Engineer: The target is the phosphohistidine phosphatase SixA. Its site combines a helix with nearby loops, and our binder is a 93-residue minibinder.

Target sequence: MQVIFMRHGEAQNYNDNDAERQLTQLGQQQAAETAQHLLSQYQPDAFVVSPYVRAQQTLEALRQFAPEIPVIVQPNITPGDDPLQALHSLMDVDGECVVVVCHMPIVAKMAAQLTADEPEPFSLAEARIFETVFIAPNMGHEIGRYVPKQY

Starting binder: MSEEKRRRLERAKKFMDALLDTVIYVGFQIARETGNEELKELAEELKELKGSLSDEEKEVLKRTLALFPSKIVGRRILKAYNKIRSEIKELEQ

Structure prediction before any mutation:
């Protein structure tokens, strides 16, 4: 199976409600660029997203062209959550190509656990694609990545 | 045994250890969350058998995975286990 980890696009500055911070115009453009790349190269059949607004808005760039693909809002892939518990919570997702949209630092830590590597920071709206037997530590390897324009 | 065979055997054993460690860890978490004592006992037994490649290890694994909530995950794990078990046994001949 494939799993695609994607960081949310650029978000507006802090305003006392971190979970409700929205994408900037640049963040929307970043998400759209990555979404076009992913949909041209892969066939997603499930979406997993953080409950945070900026992650959901990032996923919307994919959903505009794939509205029938099921979406799972996963409460334990927020920035401060435990990466191992987060990674294991994805095991039950029904799909052969799963896109997971969440945050730094947890997205880098989950990707590193999947490959048994050191965490490497994600750029805004970066996607990394892994082939894996199932979603668990040391079960997968990276097969591609895409970084949209950052400016 | 050739250098290539030795490397393949080492990789296969590391992968099996990681696979079984994941089943054991997740089995204990599900058992704790649901209060399933049978699953807890199976995960404990699987931990004791880990790496034996015995028919008992395979049977305990199957019983453990039967108590997992996801049928898809259980099938993927068992398929991977059988493939790797066969590879290790072939390479040790």
């Amino acid at each position: 199976m494939q799993v695609i980890f994607m960081r949310h696009g650029e978000a507006q500055n802090y305003n006392d409600n971190d979970a409700e911070r929205q994408l900037t115009q640049l963040g929307q453009q970043q998400a759209a660029e990555t979404a076009q790349h992913l949909l041209s190269q892969y066939q997603p059949d499930a979406f997993v997203v953080s409950p945070y607004v900026r992650a959901q808005q990032t996923l919307e760039a994919l959903r505009q062209f794939a509205p029938e693909i099921p979406v799972i809002v996963q409460p334990n892939i927020t920035p401060g959550d435990d990466p191992l518990q987060a990674l294991h919570s994805l095991m039950d997702v029904d799909g052969e190509c799963v896109v997971v949209v969440c945050h730094m630092p947890i997205v880098a830590k989950m990707a590193a656990q999947l490959t048994a590597d050191e965490p490497e920071p994600f750029s805004l709206a970066e996607a990394r694609i892994f082939e894996t037997v199932f979603i668990a530590p040391n079960m997968g390897h990276e097969i591609g990545r895409y970084v949209p324009k950052q400016y | 045994m050739s250098e290539e065979k030795r490397r393949r055997l080492e990789r296969a054993k590391k992968f099996m250890d990681a696979l079984l460690d994941t089943v054991i860890y997740v089995g204990f978490q599900i058992a704790r969350e649901t209060g399933n004592e049978e699953l807890k006992e199976l995960a404990e037994e699987l931990k004791e058998l880990k790496g034996s490649l015995s028919d008992e290890e395979k049977e305990v694994l199957k019983r453990t995975l039967a108590l997992f909530p996801s049928k898809i995950v259980g099938r993927r794990i068992l398929k991977a286990y059988n493939k790797i078990r066969s590879e290790i046994k072939e390479l040790e001949q």

How do they meet?

Analyst: Every structure and outcome here is a model's prediction, with no experiment behind it. On the binder's first helix, F15, A18, L19 and T22 lie against the target's V133 to M139 loop, while Y25 and V26 meet target H88. Binder S70 and the fourth helix cover target M91, D92, D94 and F134. Residues are the binder's unless I assign them to the target.

Engineer: What comes of the first step, A18->G with R76->K?

Analyst: Predicted affinity is lower, so the start remains the current lead. A18 rests on target N138, and R76 touches target M1 and hydrogen-bonds to the backbone of target G95. The variant cannot be placed reliably, and either edit could be responsible.

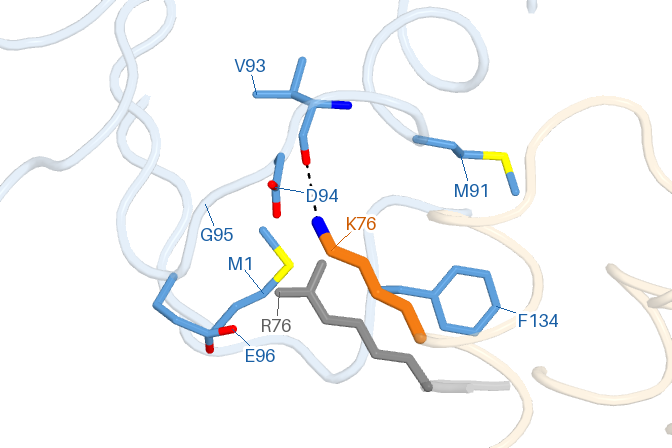
R76->K near target M1, G95 and E96, with the old side chain gray, the new one orange and target residues blue. Throughout, dashed lines are the polar contacts of just the one model drawn; only those that persist from model to model count as bonds in the text.

Engineer: And T22->V with I72->H?

Analyst: That design is less likely to bind, by the model, and is dropped. T22 sits against target F134 and A136, and I72 against target D94. Valine removes a hydroxyl and histidine adds a polar ring, but their new contacts are uncertain.

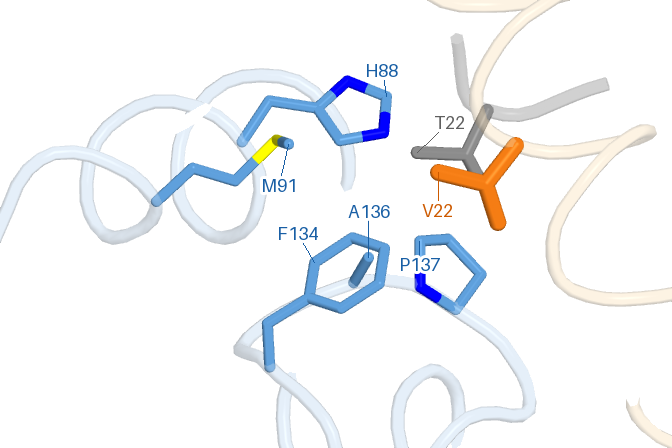
T22->V beside target H88, F134 and A136.

Engineer: What about T22->S alone?

Analyst: Predicted affinity is much higher, and this becomes the current lead. Serine trades threonine's packing for a hydrogen bond to target H88. Elsewhere, F68 reaches target M91, while P69 and the S70 backbone engage target D92. Losing a methyl group may let the binder settle differently.

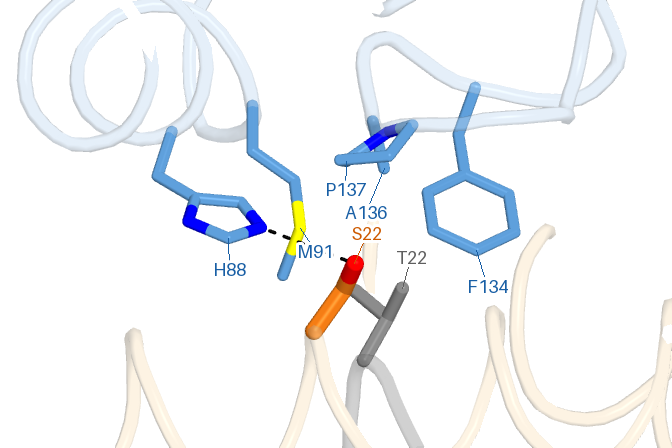
T22->S among target H88, M91, F134 and A136.

Engineer: How does Y25->R with I77->M fare?

Analyst: By the model, it is far less likely to bind, so neither edit stays. Y25 lies across target L84, Q85 and H88, and I77 touches target F134. A flexible, charged chain may replace the ring poorly, though there is no dependable pose to check.

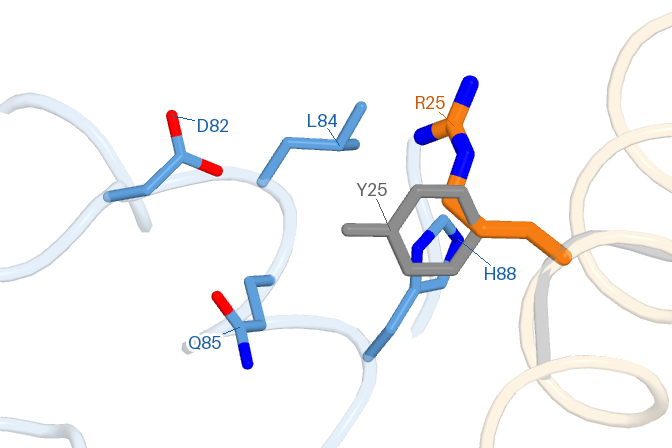
Y25->R laid onto the earlier design's pose, near target L84, Q85 and H88.

Engineer: Suppose Y25->Q comes with S70->R.

Analyst: Predicted affinity is much lower, and the current lead holds. Q25 keeps only target H88 of tyrosine's partners. R70 still engages target D92 and replaces serine's hydrogen bond to target D94 with a salt bridge, while V73 loses target D92. The new charge pair apparently cannot offset the losses.

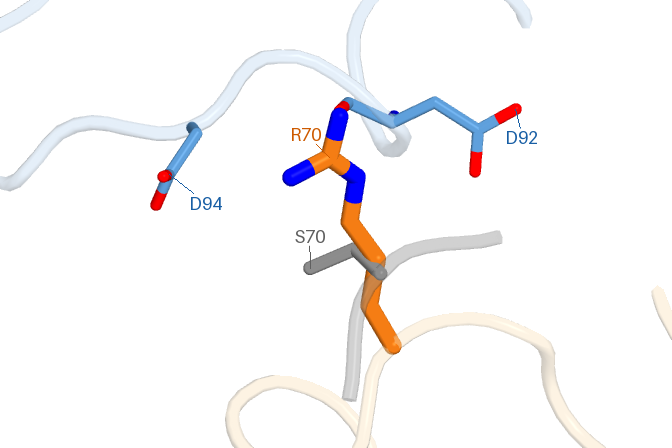
S70->R beside target D92 and D94.

Engineer: What does R76->H do?

Analyst: It makes the design far less likely to bind, by the model, and is set aside. Arginine touches target M1, V133 and F134 and forms a salt bridge with target E96. The shorter, mostly neutral histidine manages only target M1 and a hydrogen bond to target E96. Contacts with target M91 and D92 also go, probably outweighing gains by L19 and S22.

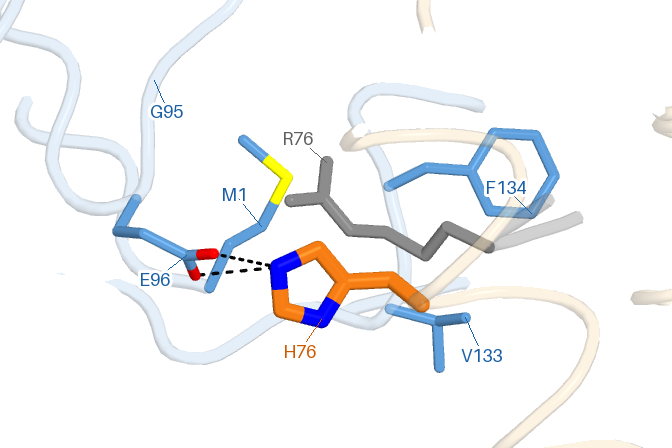
R76->H with target M1, E96, V133 and F134.

Engineer: And Y25->D by itself?

Analyst: Predicted affinity is lower, so tyrosine stays. Aspartate leaves target L84 and Q85 and only grazes target H88. S22 loses its hydrogen bond too, although L19 gains target M139. This suggests that the target helix favors a broad ring over a short, charged group.

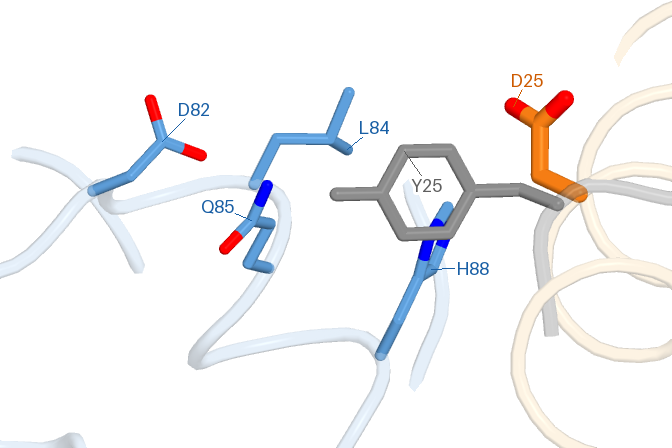
Y25->D facing target L84, Q85 and H88.

Engineer: The next step pairs L19->E with Y25->K.

Analyst: The model rates it far less likely to bind, and it is discarded. Charges replace both the leucine against target F134 and the ring against the target helix. Burying them is plausibly costly, but no trustworthy arrangement emerges.

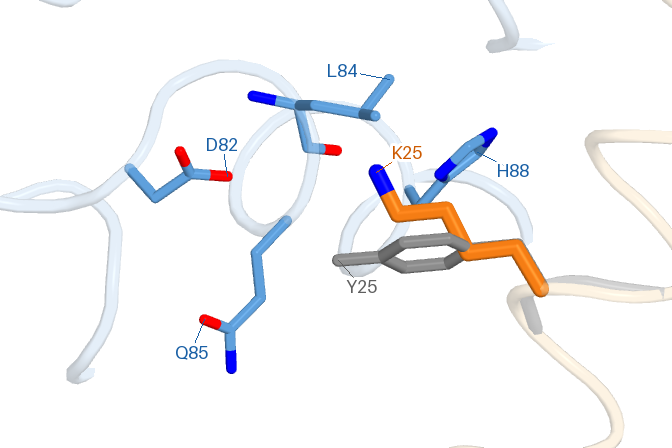
Y25->K laid onto the earlier design's pose, by target L84, Q85 and H88.

Engineer: What about R76->H together with I77->A?

Analyst: Predicted affinity is higher, and both edits enter the current lead. H76 keeps only target F134 of arginine's partners, and A77 touches that ring as isoleucine does. The binder shifts: A18 gains target N138 and M139, and L19 gains target M139, while the S22 hydrogen bond and the F68 and P69 contacts disappear. Since H76 alone scores poorly, I77->A makes the difference here, perhaps by leaving room for the shift.

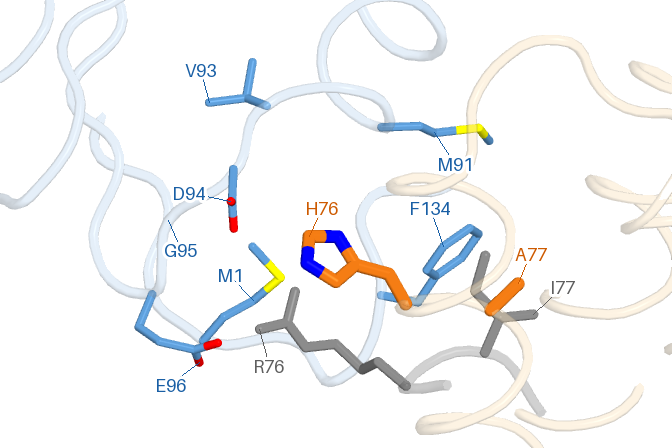
R76->H and I77->A near target M91, E96 and F134.

Engineer: How about V26->A with R75->M?

Analyst: Predicted affinity falls sharply, so neither is kept. V26 contacts target H88 and M91, and R75 forms a salt bridge with target D94. Neither replacement holds a lasting contact, so lost packing, lost charge pairing or both may be the cause.

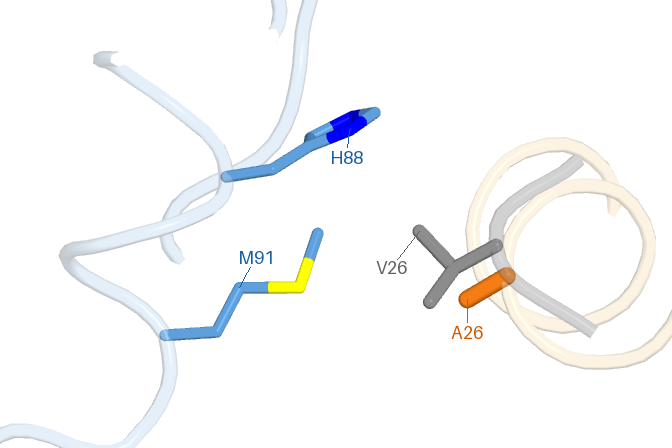
V26->A opposite target H88 and M91.

Engineer: Then A18->I with K83->D?

Analyst: This pair is far less likely to bind, by the model, and the current lead stands. I18 keeps target M139 but loses target N138, and D83 gives up lysine's contact with target V133. The binder moves, gaining contacts at target D94 and G95 while L19 leaves target M139 and Y25 leaves target L84. Extra bulk at 18 might drive that movement.

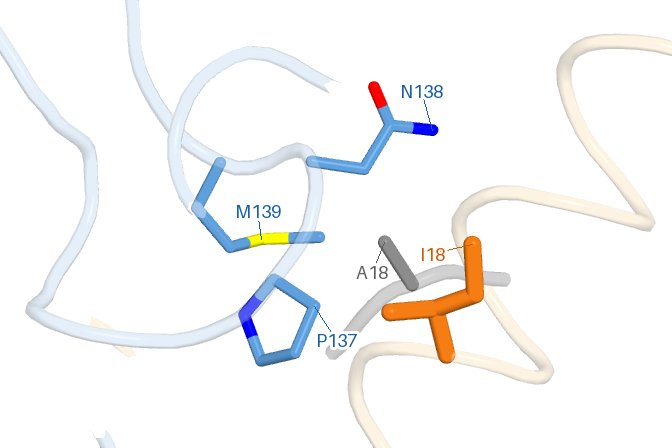
A18->I against target P137, N138 and M139.

Engineer: What follows from F15->D with H76->N?

Analyst: The design is more likely to bind, by the model, and becomes the current lead. N76 retains target F134 and adds a hydrogen bond to the backbone of target M91, a job that suits a short amide. D15 merely brushes target M139, where phenylalanine packs. K79 gains a salt bridge with target E96 and A80 meets target F134, though K83 slips from target V133. The fourth helix's gains may explain the result, but the edits are not separated.

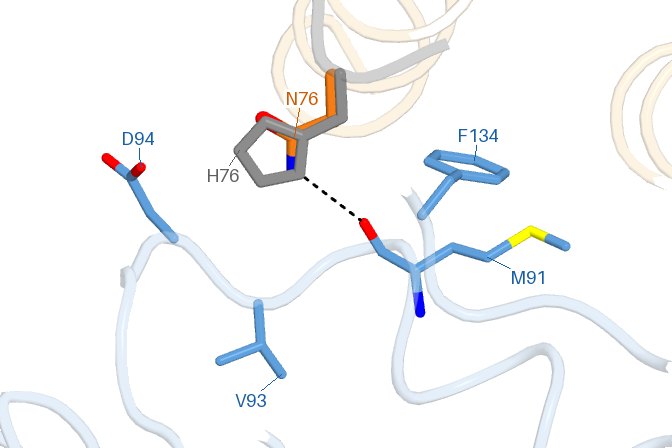
H76->N among target M91, V93, D94 and F134.

Engineer: And A18->M with I84->N?

Analyst: Predicted affinity is far lower, and both are dropped. A18 fits against target N138 and M139, and binder I84 against target V133. Crowding at one spot or lost hydrophobic contact at the other is plausible, but the variant's placement is unresolved.

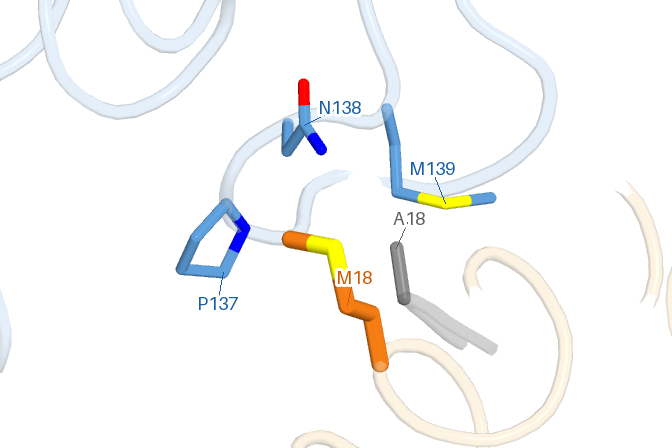
A18->M beside target P137, N138 and M139.

Engineer: What does R11->E with N76->Y give?

Analyst: Predicted affinity is essentially unchanged, so the current lead stays. Neither residue at 11 has a stable target contact. Y76 keeps target F134 and swaps the bond to target M91 for hydrogen bonds to target D94 and the target G95 backbone, while K83 regains target V133. It looks like an even trade.

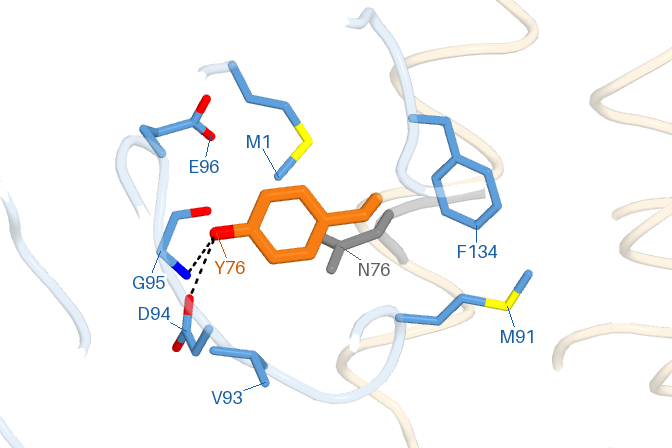
N76->Y with target M91, D94, G95 and F134.

Engineer: And R11->Q with A80->I?

Analyst: By the model, that is much less likely to bind, and it is not carried forward. Position 11 still lacks a steady partner. A80 touches target V133 and F134, but I80 reaches only the former. S22 regains its bond to target H88, yet the R75 salt bridge, the N76 hydrogen bond and the I72 contact with target D92 vanish. The larger side chain may prop the fourth helix away.

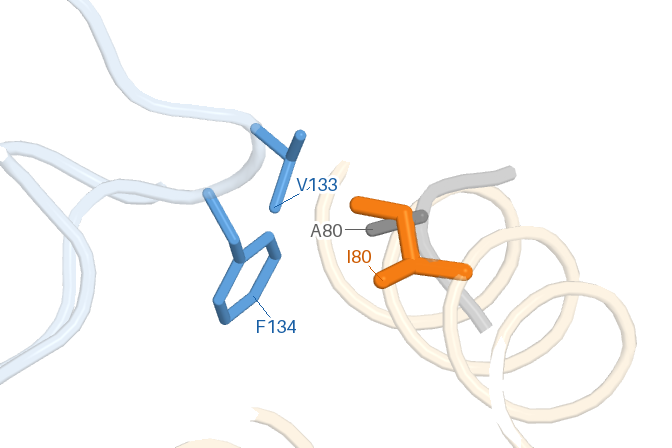
A80->I next to target V133 and F134.

Engineer: How does L19->V with Y25->H compare?

Analyst: Its predicted affinity is lower, leaving the current lead in place. Both positions keep their partners: target F134 and M139 for 19, target L84 and H88 for 25. S22 gains a bond to target H88, while V26 loses target M91 and A80 loses target V133. These contacts don't clearly explain the decline.

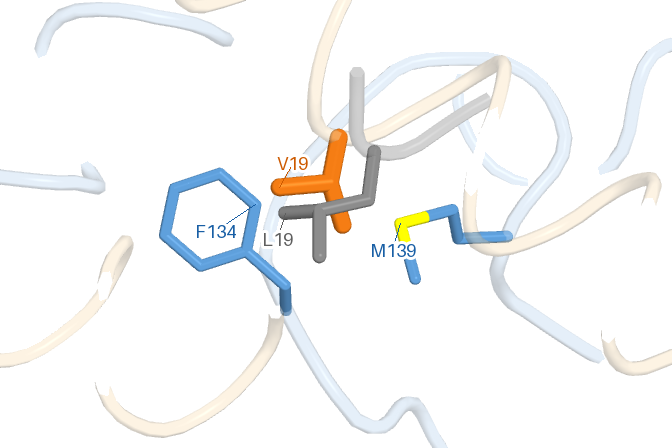
L19->V against target F134 and M139.

Engineer: What about L19->R with K83->H?

Analyst: The model makes it far less likely to bind, so neither stays. L19 lies on hydrophobic target F134 and M139, whereas K83 only skims target V133. Charge at 19 is the likelier culprit, though no reliable pose supports that inference.

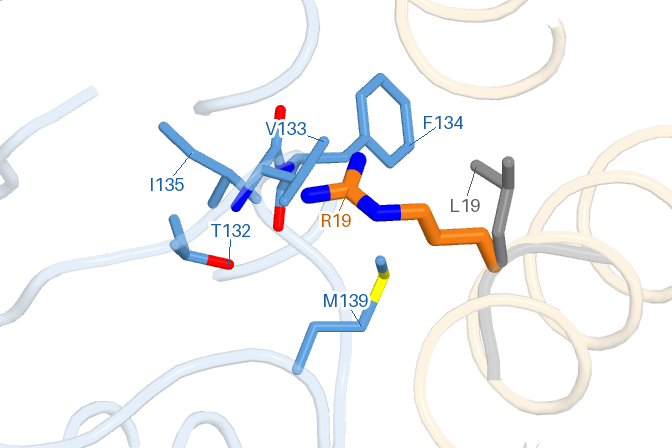
L19->R laid onto the earlier design's pose, near target V133, F134 and M139.

Engineer: And S22->T with I72->A?

Analyst: Predicted affinity is higher, and both join the current lead. S22 by now only brushes its target neighbors, whereas T22 rests on target A136. A72 keeps target D92 but drops target D94. V26 also loses target M91, and S70 its hydrogen bond to target D92. Threonine's methyl may suit the shifted pose, but either edit could supply the gain.

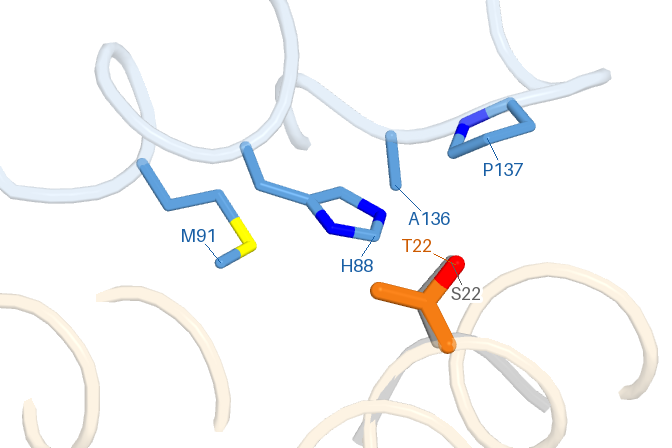
S22->T near target H88, M91, A136 and P137.

Engineer: Which design is best overall?

Analyst: That one, with far higher predicted affinity than the start. It carries F15->D, I72->A, R76->N and I77->A, with position 22 back at threonine.

Final binder: MSEEKRRRLERAKKDMDALLDTVIYVGFQIARETGNEELKELAEELKELKGSLSDEEKEVLKRTLALFPSKAVGRNALKAYNKIRSEIKELEQ

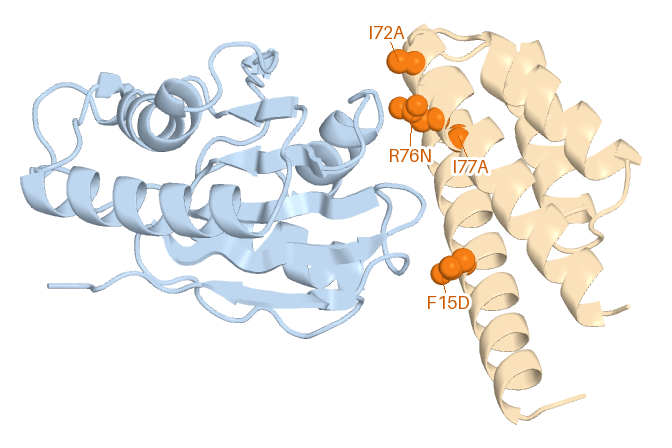
The whole final complex, with the target pale blue, the binder pale orange and side chains that differ from the start as orange spheres.

Engineer: So what does this target want from a binder?

Analyst: On the first helix, the predictions favor a small A18 against target N138 and M139, a hydrophobic L19 on target F134 and M139, and the Y25 ring across target L84 and H88, with V26 alongside. Position 22 suits a small hydroxyl side chain, with serine or threonine apparently depending on the pose.

On the fourth helix, they favor alanines at 77 and 80 around target F134, with V73 on target M91 and I84 on target V133. Polar contacts complete the surface: R75 pairs with target D94, and position 76 hydrogen-bonds to the target backbone through asparagine or, about equally, tyrosine.

They disfavor replacing Y25, putting charge at 19, adding bulk at 18 or 80, and removing the V26 and R75 contacts together. Most of that evidence comes from paired edits, and positions 22 and 76 suggest that a side chain's value depends on its neighbors.